# Designing a minibinder against Hypoxic response protein 1

The target was Hypoxic response protein 1 from Bacillota.

Target sequence: MKVRDIMTTSVVSLSVEDTVVKAASIMKEHNVGSVPVCQGSNVVGIITDRDITLKSVASGVNSNSQNVREVMSSDPALGSPDMSLDDASRMMSEQQIRRLPIVENQQLVGIIALGDLAVQPKSDEKAGNALSNISQQSPQQ

Starting binder sequence: SEEESDQRMVGNLLRYFANRFRNYLRRDLGITASVEEVLAFFDRELDNVPRFIAILRAAGFDREDQAALIKLLRYDRAARQQ

The predicted pose of the binder on its target:
């Protein structure tokens, strides 16, 4: 199974000229902590709620006039559609990121979140263990 | 196989959460722990989920992360009991 098989393809992103307030609004509306930033069709960064807190709010800069380019991380971890899920999960664990933008030819084509990976393993344990416990309930000797 | 790939992915995701919790222990409580010690702690806490949820909430894990971590830990425990 590959990243392209489970990734979200209708991805909300920002332009480098968008304001920090717009970034925060997207995070609130979509309940996400990070948003990819594009220049044209190319992914050039990622902006996080931590970036906004530390680089905008804590710095006393007016978020209404500050552009995401000034706040974003400009060397984001990126995945590809052909990546295996264990490679994607390893990258996300090593980089401590919850959402991995997926690019093909530098263009944003999807995003994968930890939650998308966490639901992939079949939960045979719950059903199997319940049935196993029932079948092992033998009469007392 | 798909099952081996799932087990590796689960291991990677558990290490993600263990590292996050390890950072909480160090930053907020001054406790140094290895990833392996945190994973062992997580496995023991599966035996008291209400308390585990309270601990995870204090560490800043939201509901989605709490559910994901518990699900992954249950999968991992079941795989080890094979």
């Amino acid at each position: 199974m590959k990243v392209r098989d489970i990734m979200t393809t209708s991805v909300v992103s920002l332009s480098v000229e968008d304001t920090v307030v717009k970034a925060a609004s997207i995070m609130k509306e979509h309940n996400v902590g990070s948003v990819p930033v594009c220049q044209g069709s190319n992914v050039v960064g990622i902006i996080t709620d931590r970036d906004i807190t530390l680089k905008s709010v804590a710095s006393g800069v007016n978020s209404n006039s500050q552009n995401v380019r000034e706040v974003m991380s400009s060397d984001p971890a990126l995945g590809s559609p052909d990546m295996s899920l264990d490679d994607a999960s390893r990258m996300m664990s090593e980089q401590q990121i919850r959402r991995l933008p997926i690019v093909e030819n530098q263009q944003l084509v999807g995003i994968i979140a930890l939650g998308d990976l966490a639901v992939q393993p079949k939960s045979d344990e719950k059903a199997g263990n319940a049935l196993s416990n029932i079948s092992q309930q033998s009469p007392q000797q | 196989s798909e099952e081996e790939s799932d087990q590796r992915m689960v291991g990677n995701l558990l290490r993600y959460f263990a590292n996050r919790f390890r950072n909480y222990l160090r930053r907020d409580l001054g406790i140094t722990a290895s990833v392996e010690e945190v994973l062992a702690f997580f496995d023991r806490e599966l035996d008291n989920v209400p308390r585990f949820i309270a601990i995870l909430r204090a560490a800043g894990f939201d509901r989605e992360d709490q559910a994901a971590l518990i699900k992954l830990l249950r999968y991992d425990r079941a795989a080890r009991q094979q």

All structures and effects on binding described here came from a prediction model, not from laboratory tests.

## Binder position 8 and the end of helix 4

Trial 1 placed Arg8Lys/Tyr75Glu in the binder, likely making it a far poorer binder than the baseline, which was then the starting design. Arg8, in helix 1, had formed a salt bridge with the target's Asp86, whereas lysine only rested against that residue. In helix 4, Glu75 kept the tyrosine's contact with target Pro121 and added a hydrogen bond to Ser123, but brought negative charge near Asp124. The lost bridge and the repulsion may both have contributed.

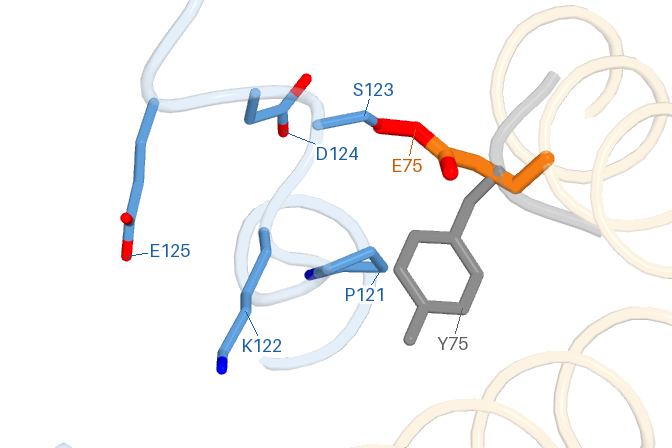
Tyr75Glu near target Pro121, Ser123 and Asp124, with the old side chain in gray, the new one in orange and target residues in blue. In every panel, a dashed line is a polar contact in that particular model; only those that persist from model to model count as bonds in the text.

In trial 2, the Ala78Glu variant was predicted to bind about as strongly as the baseline. The alanine, in helix 4, had made no steady contact, and glutamate only grazed the target's Ala127, although binder Tyr16 gained contact with target Ile97. Position 78 seemed too peripheral for the new charge to matter, and the baseline stayed.

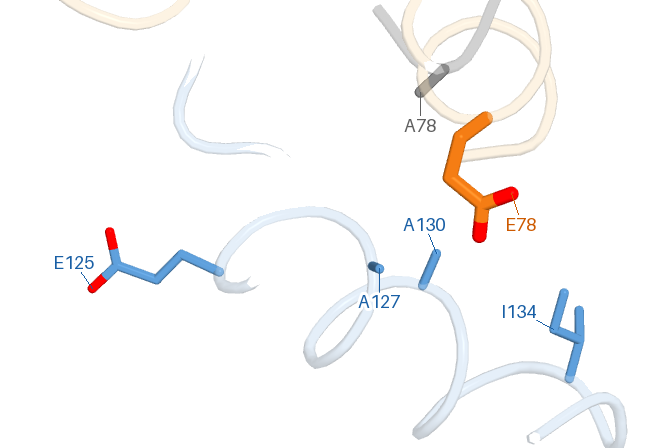
Ala78Glu with target Glu125, Ala127, Ala130 and Ile134.

In trial 3, the model indicated impaired binding for Arg8Phe. The ring still lay against the target's Asp86 but could not form a salt bridge. Since this change came alone, it suggested that touching the aspartate was worth less than pairing with its charge. Arg8 was kept.

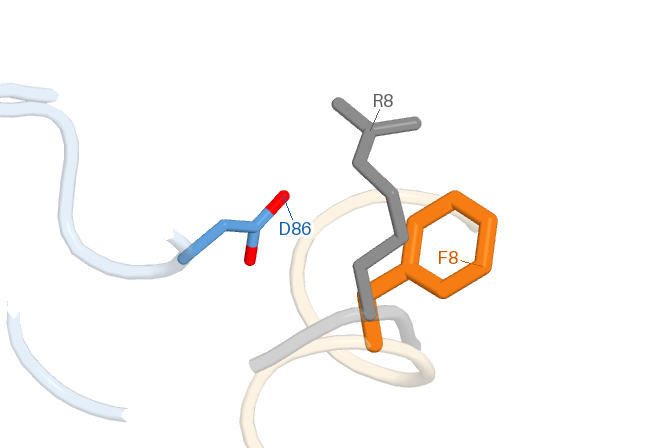
Arg8Phe beside target Asp86.

## The central face of helix 1

Trial 4 introduced Met9Ala/Asn12Val/Leu13Arg, and predicted affinity fell far below the baseline's. The model could not place the variant reliably, so only the old contacts offered clues. Met9 had nestled among the target's Leu85, Asp86, Leu117 and Pro121, and Leu13 against its Ser89, Leu114, Leu117 and Ala118. Asn12 had hydrogen bonded to target Ser89 and the backbone of Asp86. Alanine would leave a gap, valine lacks a polar side chain, and arginine would put charge on a largely nonpolar surface. Any of these could have hurt.

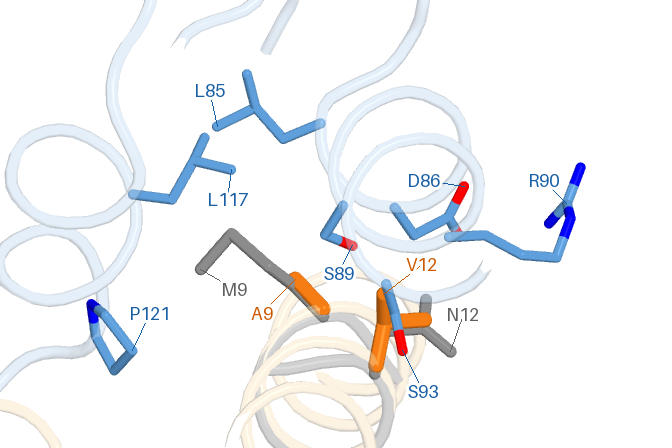
Met9Ala and Asn12Val in superposition, with target Leu85, Asp86, Ser89, Leu117 and Pro121.

In trial 5, the Arg8Tyr/Met9Lys/Arg20His variant was expected to bind much more weakly than the baseline. Again the binder's placement was uncertain. Histidine would have eased the repulsion between binder Arg20 and target Arg98. However, tyrosine could not replace the salt bridge to target Asp86, and lysine carried a charge into the mostly hydrophobic site of Met9. Those costs probably outweighed any relief.

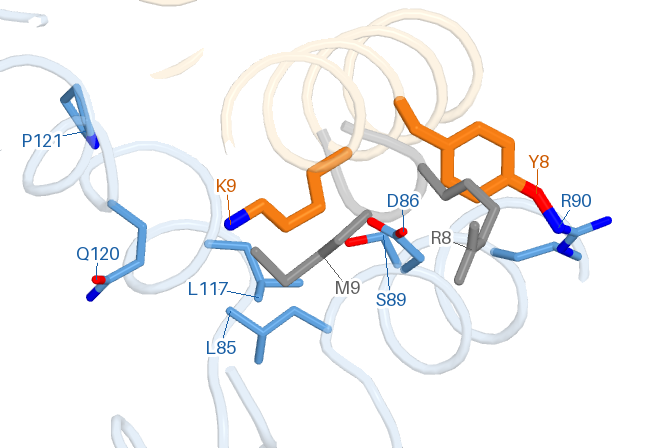
Met9Lys and Arg8Tyr with target Leu85, Asp86, Leu117 and Pro121.

With Glu2Trp/Tyr16Ile, in trial 6, predicted binding worsened sharply. Neither residue at binder position 2 held a steady contact. Tyr16 had lain against the target's Ser93, Gln96 and Leu114, with backbone hydrogen bonding to the first two. Isoleucine touched Met92, Ser93 and Leu114 but made none of those bonds. Binder Asn19 gained contact with target Gln96, while Asn12 lost its bond to the Asp86 backbone. Position 16 was the likelier cause, though it was not changed alone.

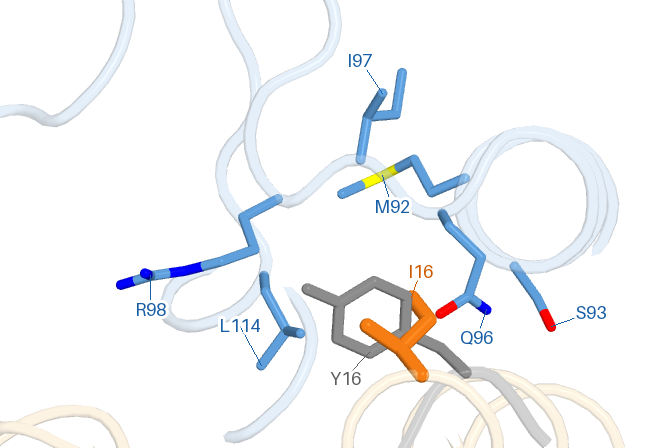
Tyr16Ile among target Met92, Ser93, Gln96 and Leu114.

## Around the target's Gln96, Arg98 and Pro121

Trial 7 brought Asn23Arg/Asp65Met/Lys71His, which likely gave a better binder than the baseline. Asn23 had only brushed the target's Gln96, and the longer arginine hydrogen bonded to it. In helix 4, Lys71 had skimmed the target surface, whereas histidine bonded to the backbone of Ala118 and touched Ala127. Met65 lay against target Arg98 without the aspartate's salt bridge, but binder Glu64 took up that pairing. Binder Arg20 also no longer sat near the like charge of Arg98, while Val10 lost contact with target Pro121.

The new hydrogen bonds plausibly helped, although no single change could be credited. This variant became the baseline.

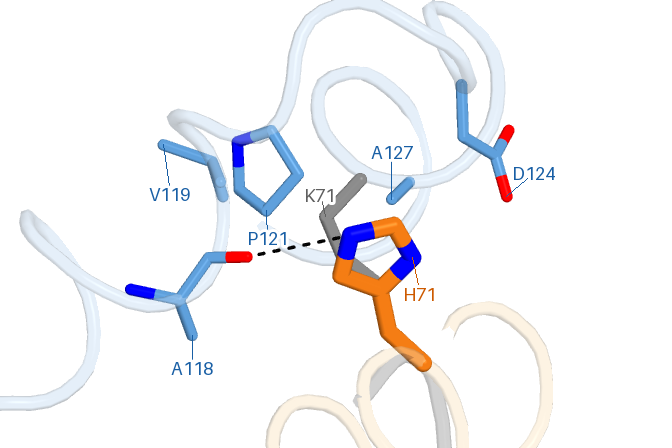
Lys71His in superposition, with target Ala118, Val119, Pro121 and Ala127.

In the Leu13Tyr/Arg15Lys/His71Tyr variant of trial 8, the modelled interaction was far weaker than in the baseline. No dependable bound arrangement emerged. Arg15 had scarcely reached the target's Ser93, so lysine seemed a mild replacement. Tyrosine at 13 may have crowded the site beside target Leu117 and Ala118, and tyrosine at 71 may have been too long to reproduce the histidine's bond to the Ala118 backbone.

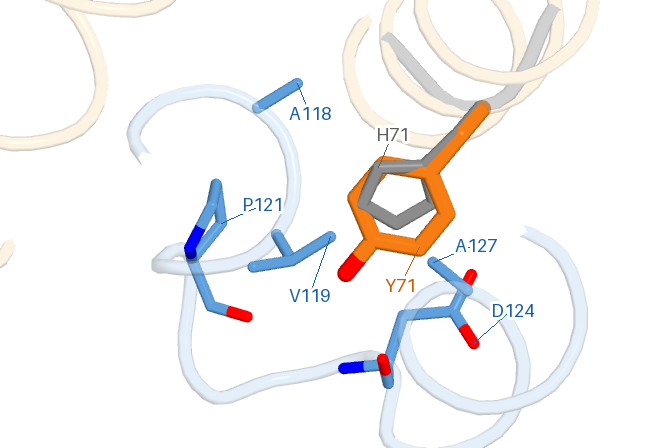
His71Tyr in superposition, with target Ala118, Pro121, Asp124 and Ala127.

For Arg20Gln/Met65Asp, in trial 9, the model indicated improved binding. Arg20 had been in only faint contact with the target's Gln96, and glutamine formed a hydrogen bond to it. The restored Asp65 regained its salt bridge with target Arg98. These contacts replaced others, as binder Arg23 let go of Gln96 and binder Asp62 and Glu64 lost their bridges to Arg98. Meanwhile, binder Leu13 and Phe17 settled against target Leu114, and Val10 returned to Pro121.

A neutral amide and an acid seemed well suited to this polar, positively charged edge, and the closer nonpolar fit may also have helped. Both changes were carried forward.

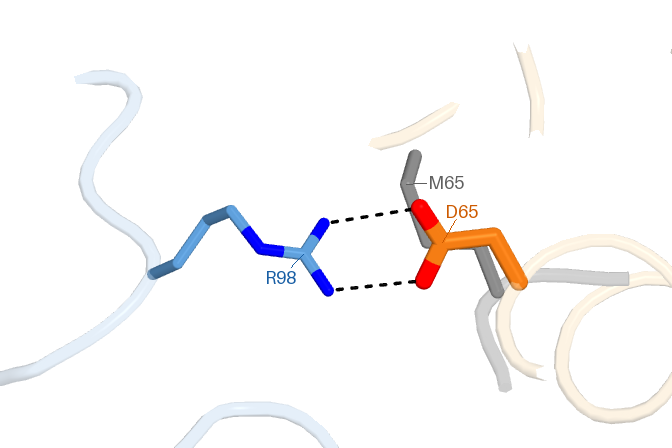
Met65Asp beside target Arg98.

Trial 10 tested Asp6Met alone, and predicted affinity rose above the baseline's. The aspartate, early in helix 1, had hardly reached the target's Pro121 and Lys122. Methionine lay against Gln120 and Pro121. A proline ring offers a nonpolar surface, which a flexible hydrophobic side chain probably covered better than a short, charged one. Met6 joined the baseline.

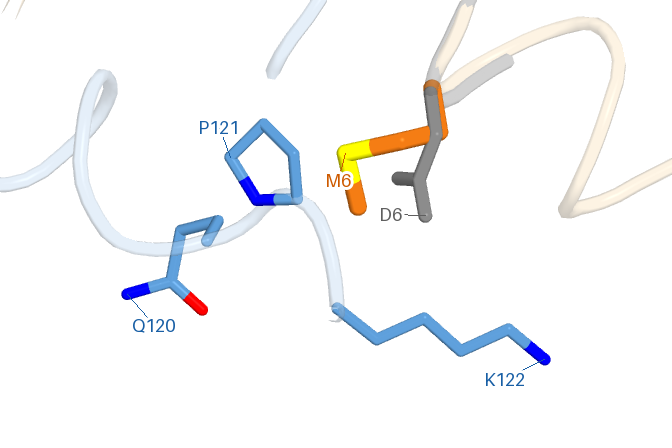
Asp6Met with target Gln120, Pro121 and Lys122.

## Helices 1 and 4 against the target's helical surface

In trial 11, Asn12Asp/Tyr16His/Leu72Phe was expected to bind far more weakly than the baseline. The model found no trustworthy position for this binder. Aspartate would have set a negative charge beside the target's Asp86, where the Asn12 amide had donated a hydrogen bond to the backbone. Histidine offered a smaller ring than Tyr16 for covering target Ser93, Gln96 and Leu114. Phenylalanine added bulk where Leu72, in helix 4, had met target Ala118. These possible costs could not be separated.

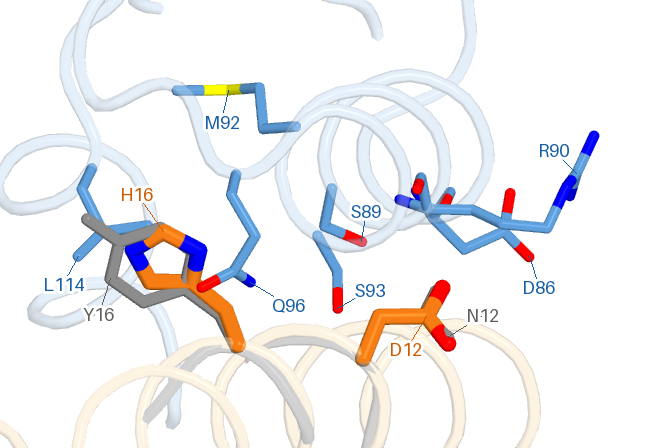
Tyr16His and Asn12Asp in superposition, with target Asp86, Ser89, Ser93, Gln96 and Leu114.

Predicted binding worsened with Leu13Phe/Arg15Gln in trial 12. Phenylalanine kept the leucine's contacts with the target's Ser89, Leu114 and Leu117, but exchanged Ala118 for Met92. The binder shifted, bringing its Met9 against target Ser89 and breaking the backbone hydrogen bond between its Tyr16 and target Gln96. Position 15 remained marginal with either side chain, so the larger residue at 13 was the more plausible source of the shift.

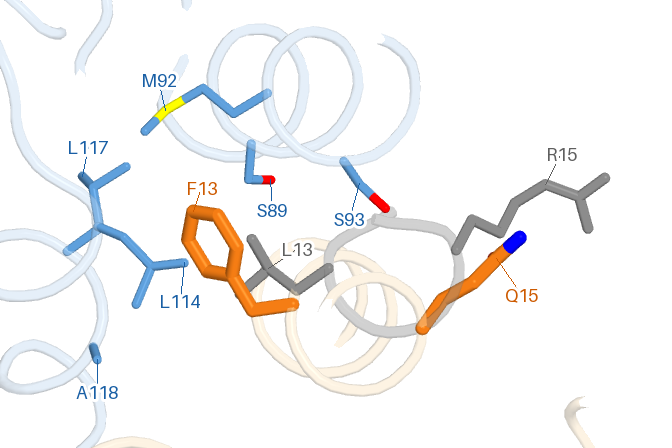
Leu13Phe and Arg15Gln with target Ser89, Met92, Ser93, Leu114, Leu117 and Ala118.

Trial 13 put Leu13Trp in the binder, likely making it a much poorer binder than the baseline. With this change alone, the model could no longer settle on a complex. Tryptophan is hydrophobic, so its size and shape were the probable obstacles in the space that leucine had filled beside the target's Leu114, Leu117 and Ala118. That reading also fitted the variants carrying arginine, tyrosine or phenylalanine here, all larger than leucine.

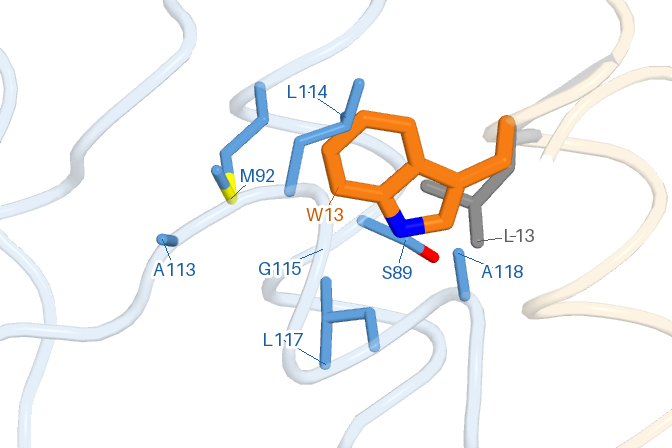
Leu13Trp in superposition, with target Ser89, Met92, Leu114, Leu117 and Ala118.

In trial 14, the modelled interaction of the Met6Asp/Asn12Phe/Arg15Glu variant was weaker than the baseline's. Aspartate at 6 gave up the close contact with the target's Gln120 and Pro121, undoing the change from trial 10. Phe12 still touched target Asp86, Ser89 and Arg90 and kept the backbone hydrogen bond to Ser93, but lost the bonds made by the asparagine side chain. Glu15 only grazed Ser93. Binder Tyr16 and Gln20 also lost their hydrogen bonds to target Gln96. Position 12 apparently had room for a ring, so the asparagine's value probably lay in its polar contacts.

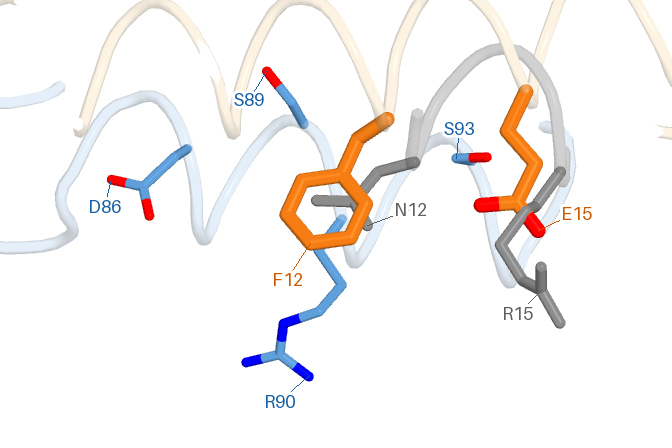
Asn12Phe and Arg15Glu with target Asp86, Ser89, Arg90 and Ser93.

For Asp65Ser/Leu72Phe, in trial 15, the model indicated severely impaired binding. Serine reduced the salt bridge with the target's Arg98 to a neutral residue's hydrogen bond. Phe72 kept the leucine's contact with target Ala118 and also reached Pro121, but binder Leu13 lost Ala118 and Gln20 lost its bond to target Gln96. The ring may have gained its contact by displacing its neighbours, although the missing charge at 65 could also have mattered.

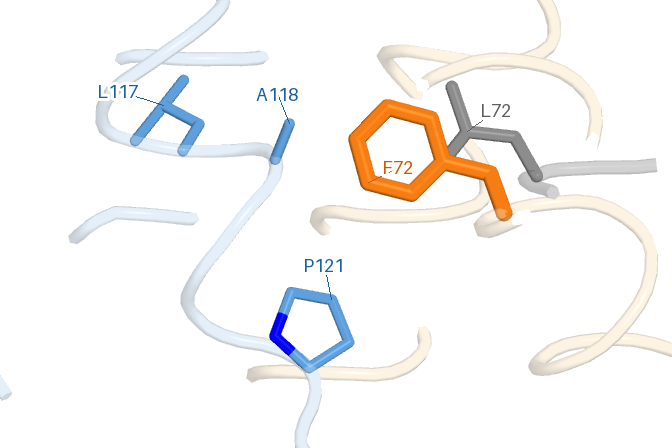
Leu72Phe with target Leu117, Ala118 and Pro121.

Trial 16 introduced Met9Asp/Val10Gln, and predicted affinity dropped far below the baseline's. The variant could not be positioned with any certainty. Aspartate would have placed a short, charged side chain between the target's Leu85 and Leu117 and close to its Asp86. Glutamine made the contact that Val10 had with target Pro121 more polar. As with alanine and lysine earlier, losing the long hydrophobic Met9 was a plausible cause, though it was never replaced alone.

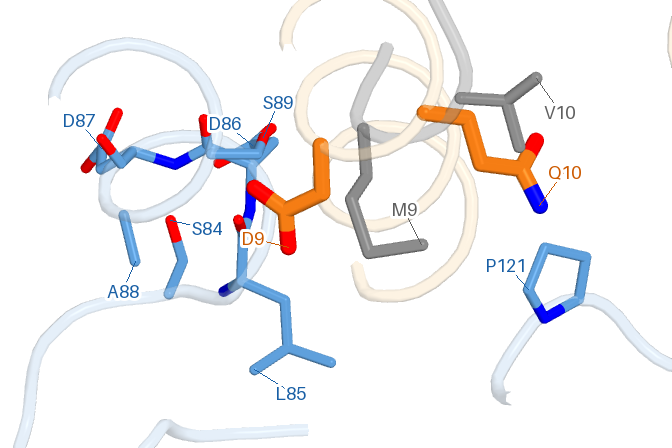
Met9Asp and Val10Gln in superposition, with target Leu85, Asp86, Ser89 and Pro121.

## The whole interface

The best design overall came from trial 10. It differed from the start by Asp6Met/Arg20Gln/Asn23Arg/Lys71His and was predicted to bind far better, with a confidently modelled interface. In that final model, binder His71 hydrogen bonded to the backbone of target Pro121 instead of Ala118.

Final binder sequence: SEEESMQRMVGNLLRYFANQFRRYLRRDLGITASVEEVLAFFDRELDNVPRFIAILRAAGFDREDQAALIHLLRYDRAARQQ

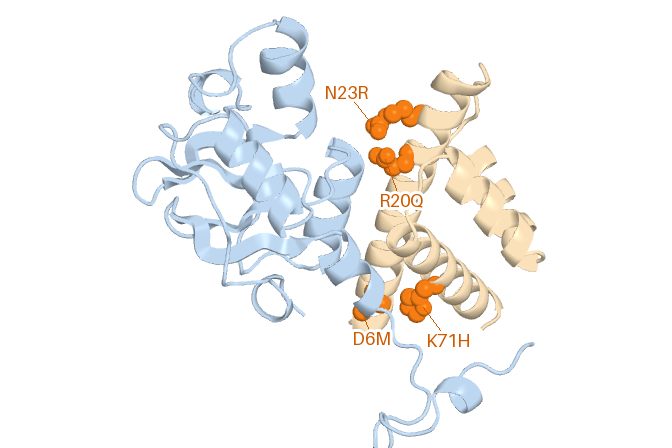
The whole final complex, with the target in pale blue, the binder in pale orange and the side chains that differ from the start as orange spheres.

The predictions favored a hydrophobic centre that fitted without crowding. Binder Met9 and Leu13 covered the target's Leu85, Leu114, Leu117 and Ala118, supported by Phe17 and Leu72. Binder Met6, Val10 and Tyr75 gave target Pro121 nonpolar company.

Around this centre, the predictions favored matched polar partners on the binder: Arg8 for target Asp86, an acid such as Asp65 for Arg98, and the Asn12 amide for Ser89 and the Asp86 backbone. Binder Tyr16 served target Ser93 and Gln96, Gln20 added a neutral hydrogen bond to Gln96, and His71 reached the target backbone.

The predictions disfavored variants with a residue larger than leucine at binder position 13, phenylalanine at 72, a small or charged residue at 9, or a replacement for Arg8, Asn12 or Tyr16. They also argued against negative charge beside target Asp86 or Asp124. Because most of these changes came in combination, the firmest lessons were to keep arginine at 8, avoid tryptophan at 13 and prefer methionine to aspartate at 6.